# Shaping a minibinder against the phosphocarrier protein HPr

The target is the phosphocarrier protein HPr from Enterobacterales.

Target sequence: MITSKIRFINPMGFHSRPCATFSKMAKKFNCNVRLVNKEKEADGKSMLALMKLGIVHDSTITLLCEGEQDKEASEILSQYLSTLVEEAG

Starting binder sequence: SEAEARALISAMIDAHKSGDESRLSRLIERFLRILDSSKDPRITSIFEDALMSEENQPLLELINRRMNQ

Computed backbone of the complex, before any changes:
Amino acid sequence: MITSKIRFINPMGFHSRPCATFSKMAKKFNCNVRLVNKEKEADGKSMLALMKLGIVHDSTITLLCEGEQDKEASEILSQYLSTLVEEAG
Amino acid sequence: SEAEARALISAMIDAHKSGDESRLSRLIERFLRILDSSKDPRITSIFEDALMSEENQPLLELINRRMNQ
Repeated sequence: MITSKIRFINPMGFHSRPCATFSKMAKKFNCNVRLVNKEKEADGKSMLALMKLGIVHDSTITLLCEGEQDKEASEILSQYLSTLVEEAG
Repeated sequence: SEAEARALISAMIDAHKSGDESRLSRLIERFLRILDSSKDPRITSIFEDALMSEENQPLLELINRRMNQ
């Protein structure tokens, strides 16, 4: 199991578009992927579950990857979450 | 059921494409009730498979706004 703490910096938040993108990326890896915001947890392969987390700008979130490709998933997915920035407005 | 989930998401896509806002609003409310009450990943998967298409991204954004209200 790989655990990563991530600062989410997108001013637009973790809305439907990045949730869909993240879940699509996560589905490519042979491992369990979970994303945690405060007390809420979601299956990282479910965009609808991810949308319910309420992740906003400057949230500190936790990514957990467990399984055969957990290292690869952790590297790719954590980089996406930590570097995602959309133009405001 | 799975059949009901497929029918619902198809109707939502159709209502969105046709611009039938009244029908779409009713269908989205039913969708959200099912999403809140169901823990069945097969139901969620059916909804997500349909909504992952690029052509349905505006519908997905509308659903996201309704979830956050």

All structures, and the effect of every replacement, are computed rather than measured.

## The surface around target Met47 and Leu48

What does Leu60→Ile do in helix 4 of the starting binder?

Prediction: Computed binding goes down. Leu60 rests against target Ser16, Met47 and Met51, whereas the isoleucine variant cannot be placed reliably on the target. Branching next to the backbone may fit this spot poorly. The starting sequence remains the working design.

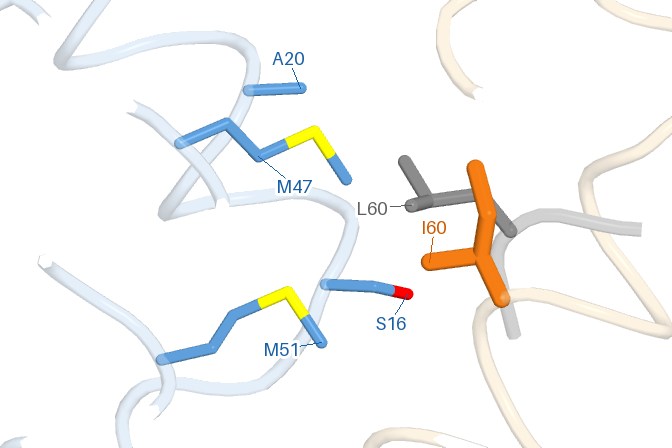
Leu60→Ile near target Ser16, Met47 and Met51, with the old side chain in gray, the new one in orange and target residues in blue. Dashes in these pictures mark polar contacts in a single prediction; the text counts only contacts that most of the models share.

How does Glu48→Asp, a shorter acid in helix 3, fare?

Prediction: It is expected to enhance affinity and enters the working design. Both acids hydrogen-bond to target Ser46 and the backbone of Met47 and Leu48. Aspartate gives up packing against Met47, but binder Leu35 now meets target Lys52, and binder Phe47 meets target Leu48. The shorter reach may draw the surfaces together.

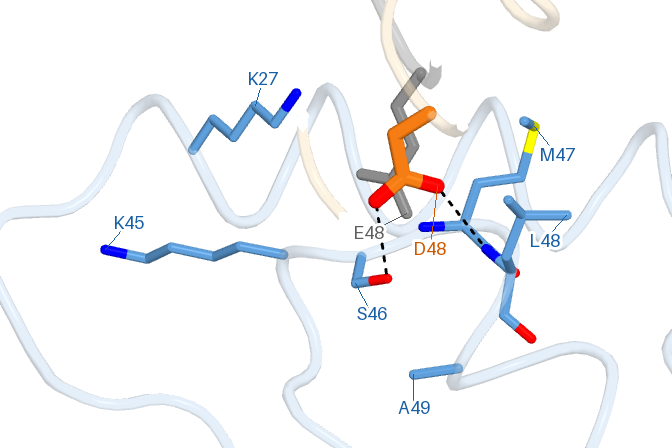
Glu48→Asp beside target Ser46, Met47 and Leu48.

What follows from Leu51→Phe, also in helix 3?

Prediction: The predicted effect is negative, so Leu51 stays. Leucine lies against target Leu48, and with phenylalanine no dependable binding arrangement emerges. The ring may be too bulky for the space.

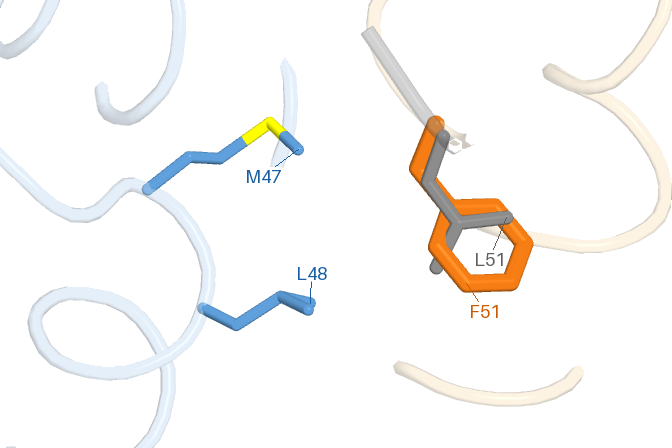
Leu51→Phe with target Met47 and Leu48.

## Target Arg17, Ser46 and their neighbors

What happens with Gln57→Met in helix 4?

Prediction: Computed binding goes up, and Met57 is carried forward. Glutamine only grazes target Arg17, while methionine settles against both Ser16 and Arg17, plausibly using their carbon atoms as a nonpolar surface. Binder Glu61 also gains hydrogen bonds to target His15 and Ser16, although binder Leu51, Met52 and Leu60 lose packing against target Leu48, Ala20 and Ser16, respectively.

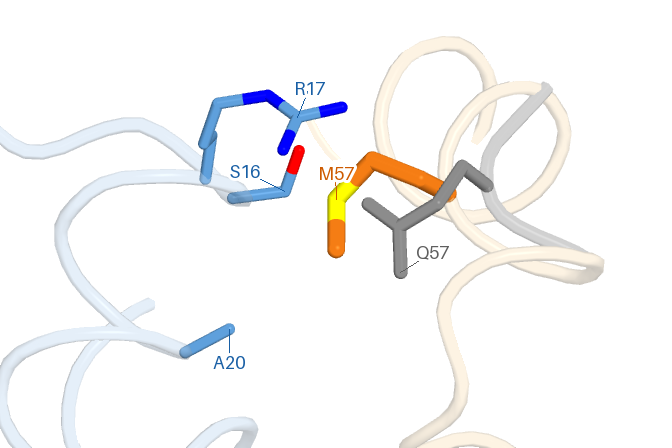
Gln57→Met next to target Ser16, Arg17 and Ala20.

What is the effect of making two binder acids neutral with Asp48→Ala + Glu54→Gln?

Prediction: The pair is expected to reduce affinity greatly and is not kept. Alanine cannot reproduce the hydrogen bonds of Asp48, and glutamine lacks the charge for the salt bridge between Glu54 and target Arg17. The variant's placement is uncertain, and the round cannot apportion the loss between the replacements.

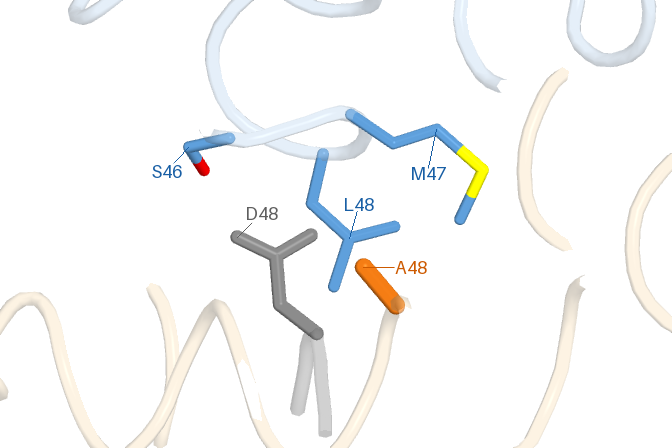
Asp48→Ala facing target Ser46, Met47 and Leu48.

How does helix 4 respond to Glu54→Asp + Met57→Glu?

Prediction: The combination is computed to be unfavorable, leaving the working design as it is. Asp54 loses the salt bridge to target Arg17 and merely brushes target Lys24. Glu57 takes over that bridge, but without methionine's packing. Binder Met52 and Leu60 regain contact with target Ala20 and Ser16, which apparently does not compensate.

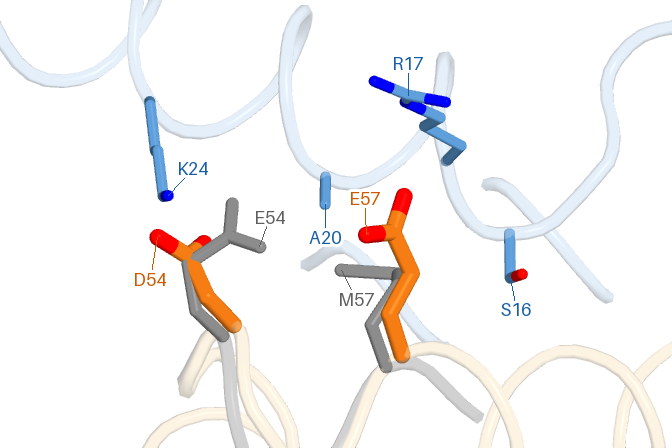
Glu54→Asp + Met57→Glu among target Ser16, Arg17, Ala20 and Lys24.

What about a smaller side chain in helix 3, Leu51→Val?

Prediction: Computed binding falls sharply, and leucine is retained. By now Leu51 only skims target Met47 and Leu48. Valine makes no lasting target contact, while binder Glu61 adds packing against target His15 and Ser16. These small shifts do not explain so large a loss; valine's lower preference for helices may contribute.

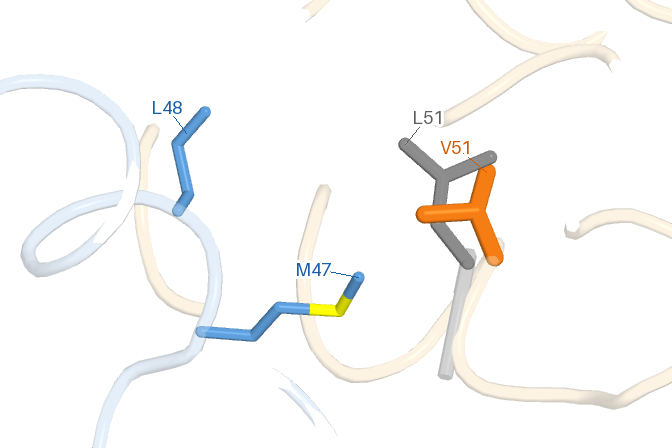
Leu51→Val opposite target Met47 and Leu48.

What does an aromatic ring do in helix 4, as Glu61→Phe?

Prediction: This replacement is expected to reduce affinity and is set aside. Glu61 hydrogen-bonds to target His15 and Ser16, which phenylalanine hardly contacts, and binder Met57 loses its packing against Ser16. The site appears to prefer a hydrogen-bond acceptor to hydrophobic bulk.

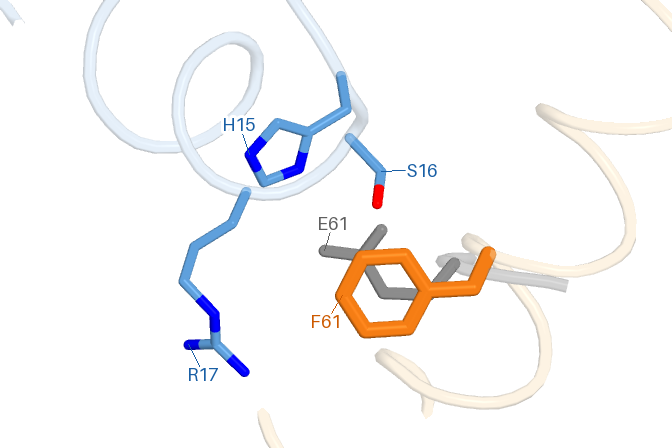
Glu61→Phe alongside target His15, Ser16 and Arg17.

How does Asp48→His in helix 3 compare with the working design?

Prediction: The predicted effect is strongly negative, so Asp48 stays. With histidine, no trustworthy complex is obtained. A compact carboxylate is well suited to accepting hydrogen bonds from target Ser46 and the adjacent backbone, an arrangement that a larger, mostly neutral ring probably cannot copy.

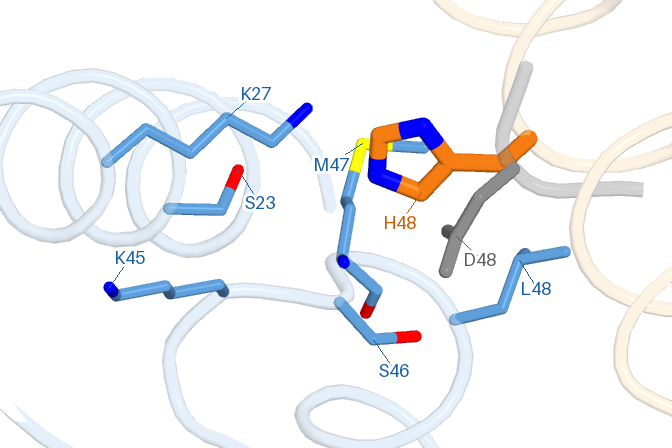
Asp48→His near target Lys27, Ser46, Met47 and Leu48.

## Helix 4 across target Met51 and Arg17

What results from Leu60→Arg + Ile63→Asn?

Prediction: The pair is computed to be highly unfavorable and is dropped. In the working design, Leu60 leans on target Met47 and Ile63 lightly touches target Met51. The variant has no well-defined bound position. Burying a charge near these methionines is a plausible cost, although Asn63 could also weaken the helix.

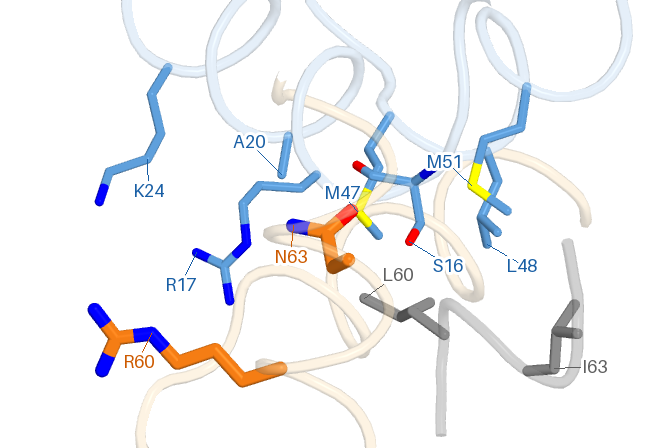
Leu60→Arg + Ile63→Asn, overlaid on the working design's pose, with target Ser16, Met47, Leu48 and Met51.

What changes with Met67→Leu, near the binder's C-terminus?

Prediction: Computed binding is essentially unchanged, and Met67 remains. Either side chain covers target Met51 and Lys52, suggesting some latitude in hydrophobic shape here. The backbone of binder Leu35 loses a hydrogen bond to target Lys52, with no evident net cost.

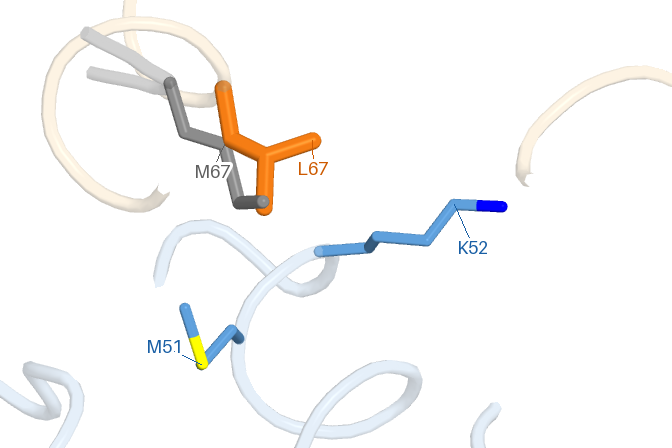
Met67→Leu against target Met51 and Lys52.

How does Phe31→Pro + Leu60→Val, spanning helices 2 and 4, turn out?

Prediction: It is expected to reduce affinity substantially, and neither replacement is adopted. Phe31 ordinarily contacts target Leu48, and Leu60 target Met47; the variant's contacts are too uncertain to describe. Proline tends to disrupt helices and valine has less reach than leucine, so either or both could be responsible.

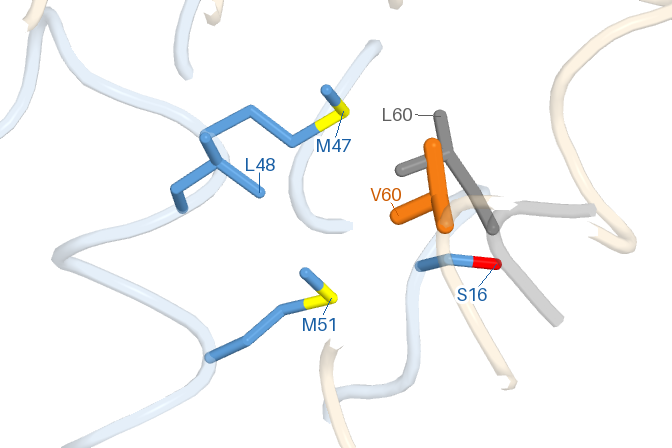
Leu60→Val amid target Ser16, Met47, Leu48 and Met51.

What comes of Glu54→Asp + Glu61→Arg?

Prediction: Computed binding goes down, so both glutamates stay. Asp54 again fails to keep the salt bridge to target Arg17. Arg61 gives up the hydrogen bonds to target His15 and Ser16 and brings a positive charge close to Arg17. These losses and the likely repulsion seem to outweigh renewed packing by binder Leu51, Met52 and Leu60.

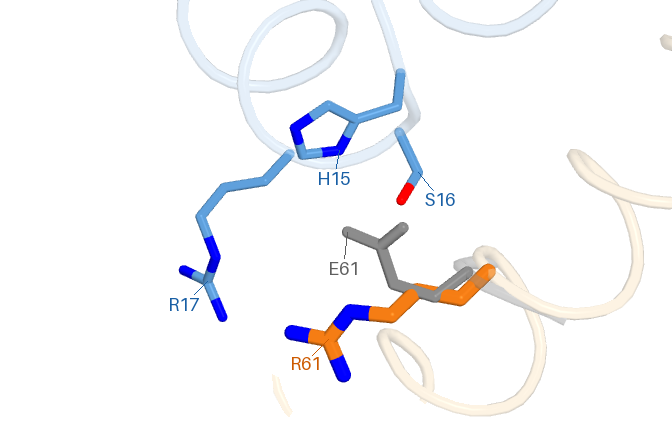
Glu61→Arg with target His15, Ser16 and Arg17.

## The center of the interface and its rims

What does Met52→Ala + Asn68→His do, in the loop after helix 3 and at the end of helix 4?

Prediction: The predicted effect is strongly positive, and both replacements join the working design. Ala52 keeps contact with target Met47 but releases target Lys24. Where Asn68 scarcely reaches target Gly54, His68 hydrogen-bonds to the backbone of target Met51 and lies against Lys52. The gain could reflect this new attachment, less bulk in the loop, or both.

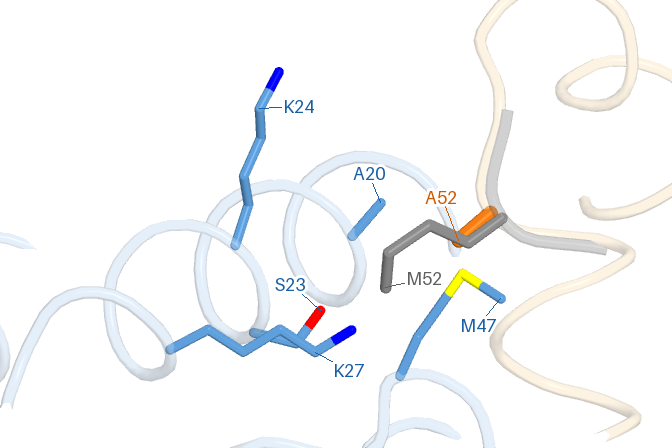
Met52→Ala near target Ala20, Lys24 and Met47.

What if Asp48→Phe + Ala52→Met puts a ring in helix 3 and returns methionine to the loop?

Prediction: Computed binding drops steeply, and the pair is discarded. No reliable bound arrangement is found. Phenylalanine cannot supply aspartate's hydrogen bonds around target Ser46, which is a likely cause, but exchanging the small Ala52 beside target Met47 for methionine may add to the loss.

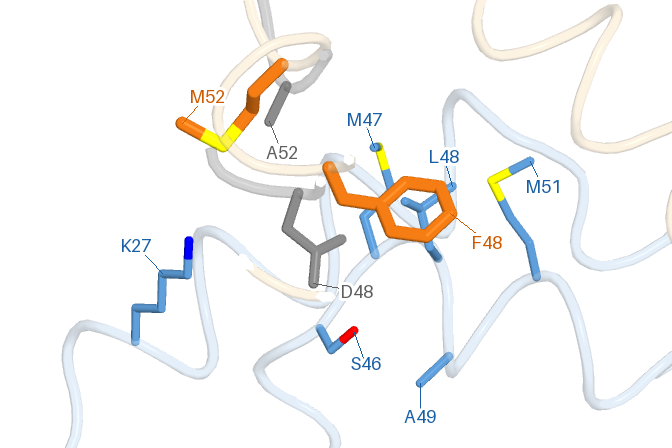
Asp48→Phe + Ala52→Met, superimposed on the working design's pose, with target Lys27, Ser46, Met47 and Leu48.

How does Arg66→Lys in helix 4 affect the complex?

Prediction: The predicted effect is neutral, and Arg66 is retained. Neither side chain engages the target consistently, and the positive charge is preserved, so little changes at the interface.

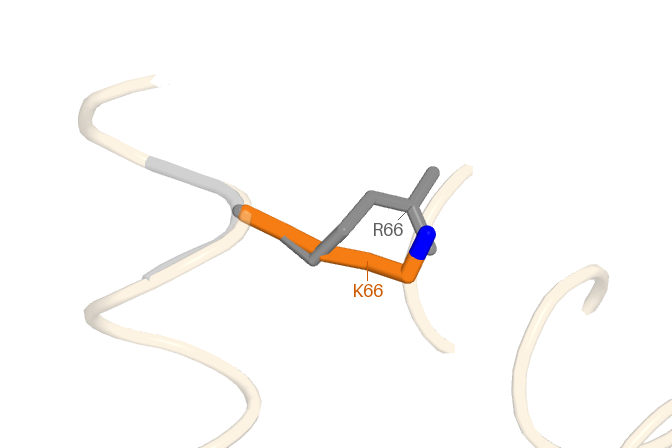
Arg66→Lys, with no target residue near enough to show.

What is expected of Leu35→Gln + Asp48→Phe, in helices 2 and 3?

Prediction: Together they are computed to be very unfavorable and are not carried forward. Leu35 sits against target Leu48 and Lys52, and its backbone hydrogen-bonds to the latter. The variant cannot be positioned with confidence. Losing the Asp48 hydrogen bonds probably matters again, so this round says little about glutamine alone.

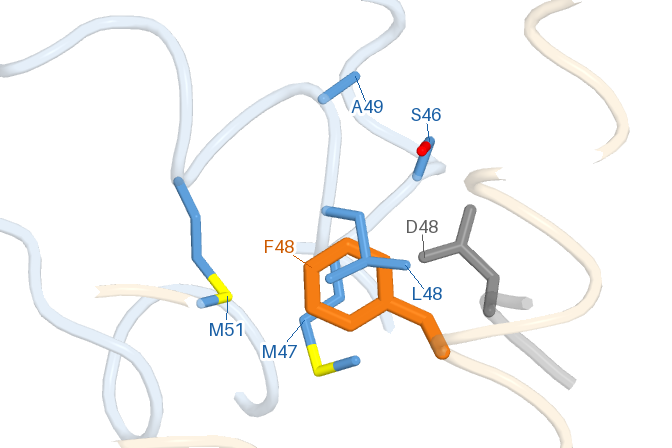
Asp48→Phe, laid over the working design's pose, beside target Ser46, Met47 and Leu48.

Where does Asp36→Asn + Asn64→Tyr, in helices 2 and 4, lead?

Prediction: The pair is expected to enhance affinity and is kept. Asp36 has only a glancing contact with target Lys52, whereas Asn36 hydrogen-bonds to it. Tyr64 preserves asparagine's packing against target His15 and Met51 and extends it to Phe14, as a broad aromatic ring is well placed to do. Either replacement may contribute, since neither is tried alone.

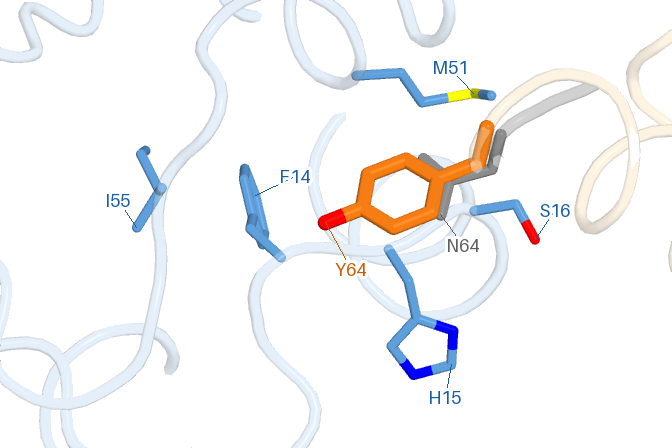
Asn64→Tyr among target Phe14, His15, Met51 and Ile55.

## The interface as a whole

The best design combines Asp36→Asn + Glu48→Asp + Met52→Ala + Gln57→Met + Asn64→Tyr + Asn68→His. Its computed binding is far better than that of the starting binder, and its interface is predicted with confidence.

Final binder sequence: SEAEARALISAMIDAHKSGDESRLSRLIERFLRILNSSKDPRITSIFDDALASEENMPLLELIYRRMHQ

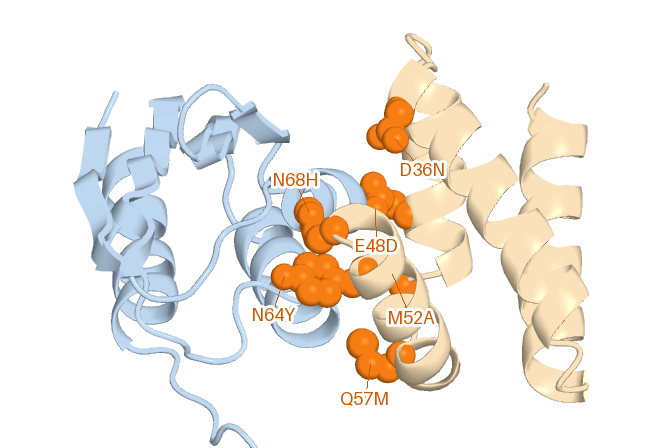
The final complex, with the target in pale blue, the binder in pale orange and side chains that differ from the start as orange spheres.

The predictions favor a short acid at binder position 48, hydrogen-bonded to target Ser46 and the backbone of Met47 and Leu48. Aspartate outperforms glutamate. Histidine is very costly on its own, as is every combination containing alanine or phenylalanine there.

Around this anchor, they favor hydrophobic cover: binder Phe31, Leu35 and Phe47 on target Leu48, binder Leu60 on target Met47, and methionine or leucine at binder position 67 on target Met51 and Lys52. Leucine fares best among the residues tried at binder positions 51 and 60, even though Leu51 makes little direct contact.

Along target His15, Ser16 and Arg17, the preferred binder supplies Glu54 for a salt bridge, Met57 for packing and Glu61 for hydrogen bonds. At the rims, a small Ala52 with a hydrogen-bonding His68, and a polar Asn36 with an aromatic Tyr64, are each supported only as a pair.

The predictions argue against removing the acid at binder position 48, placing side chains that branch next to the backbone at 51 or 60, and putting phenylalanine at 51 or 61. Less directly, paired replacements also caution against proline at 31, a shortened or neutralized acid at 54, and positive charge at 60 or 61.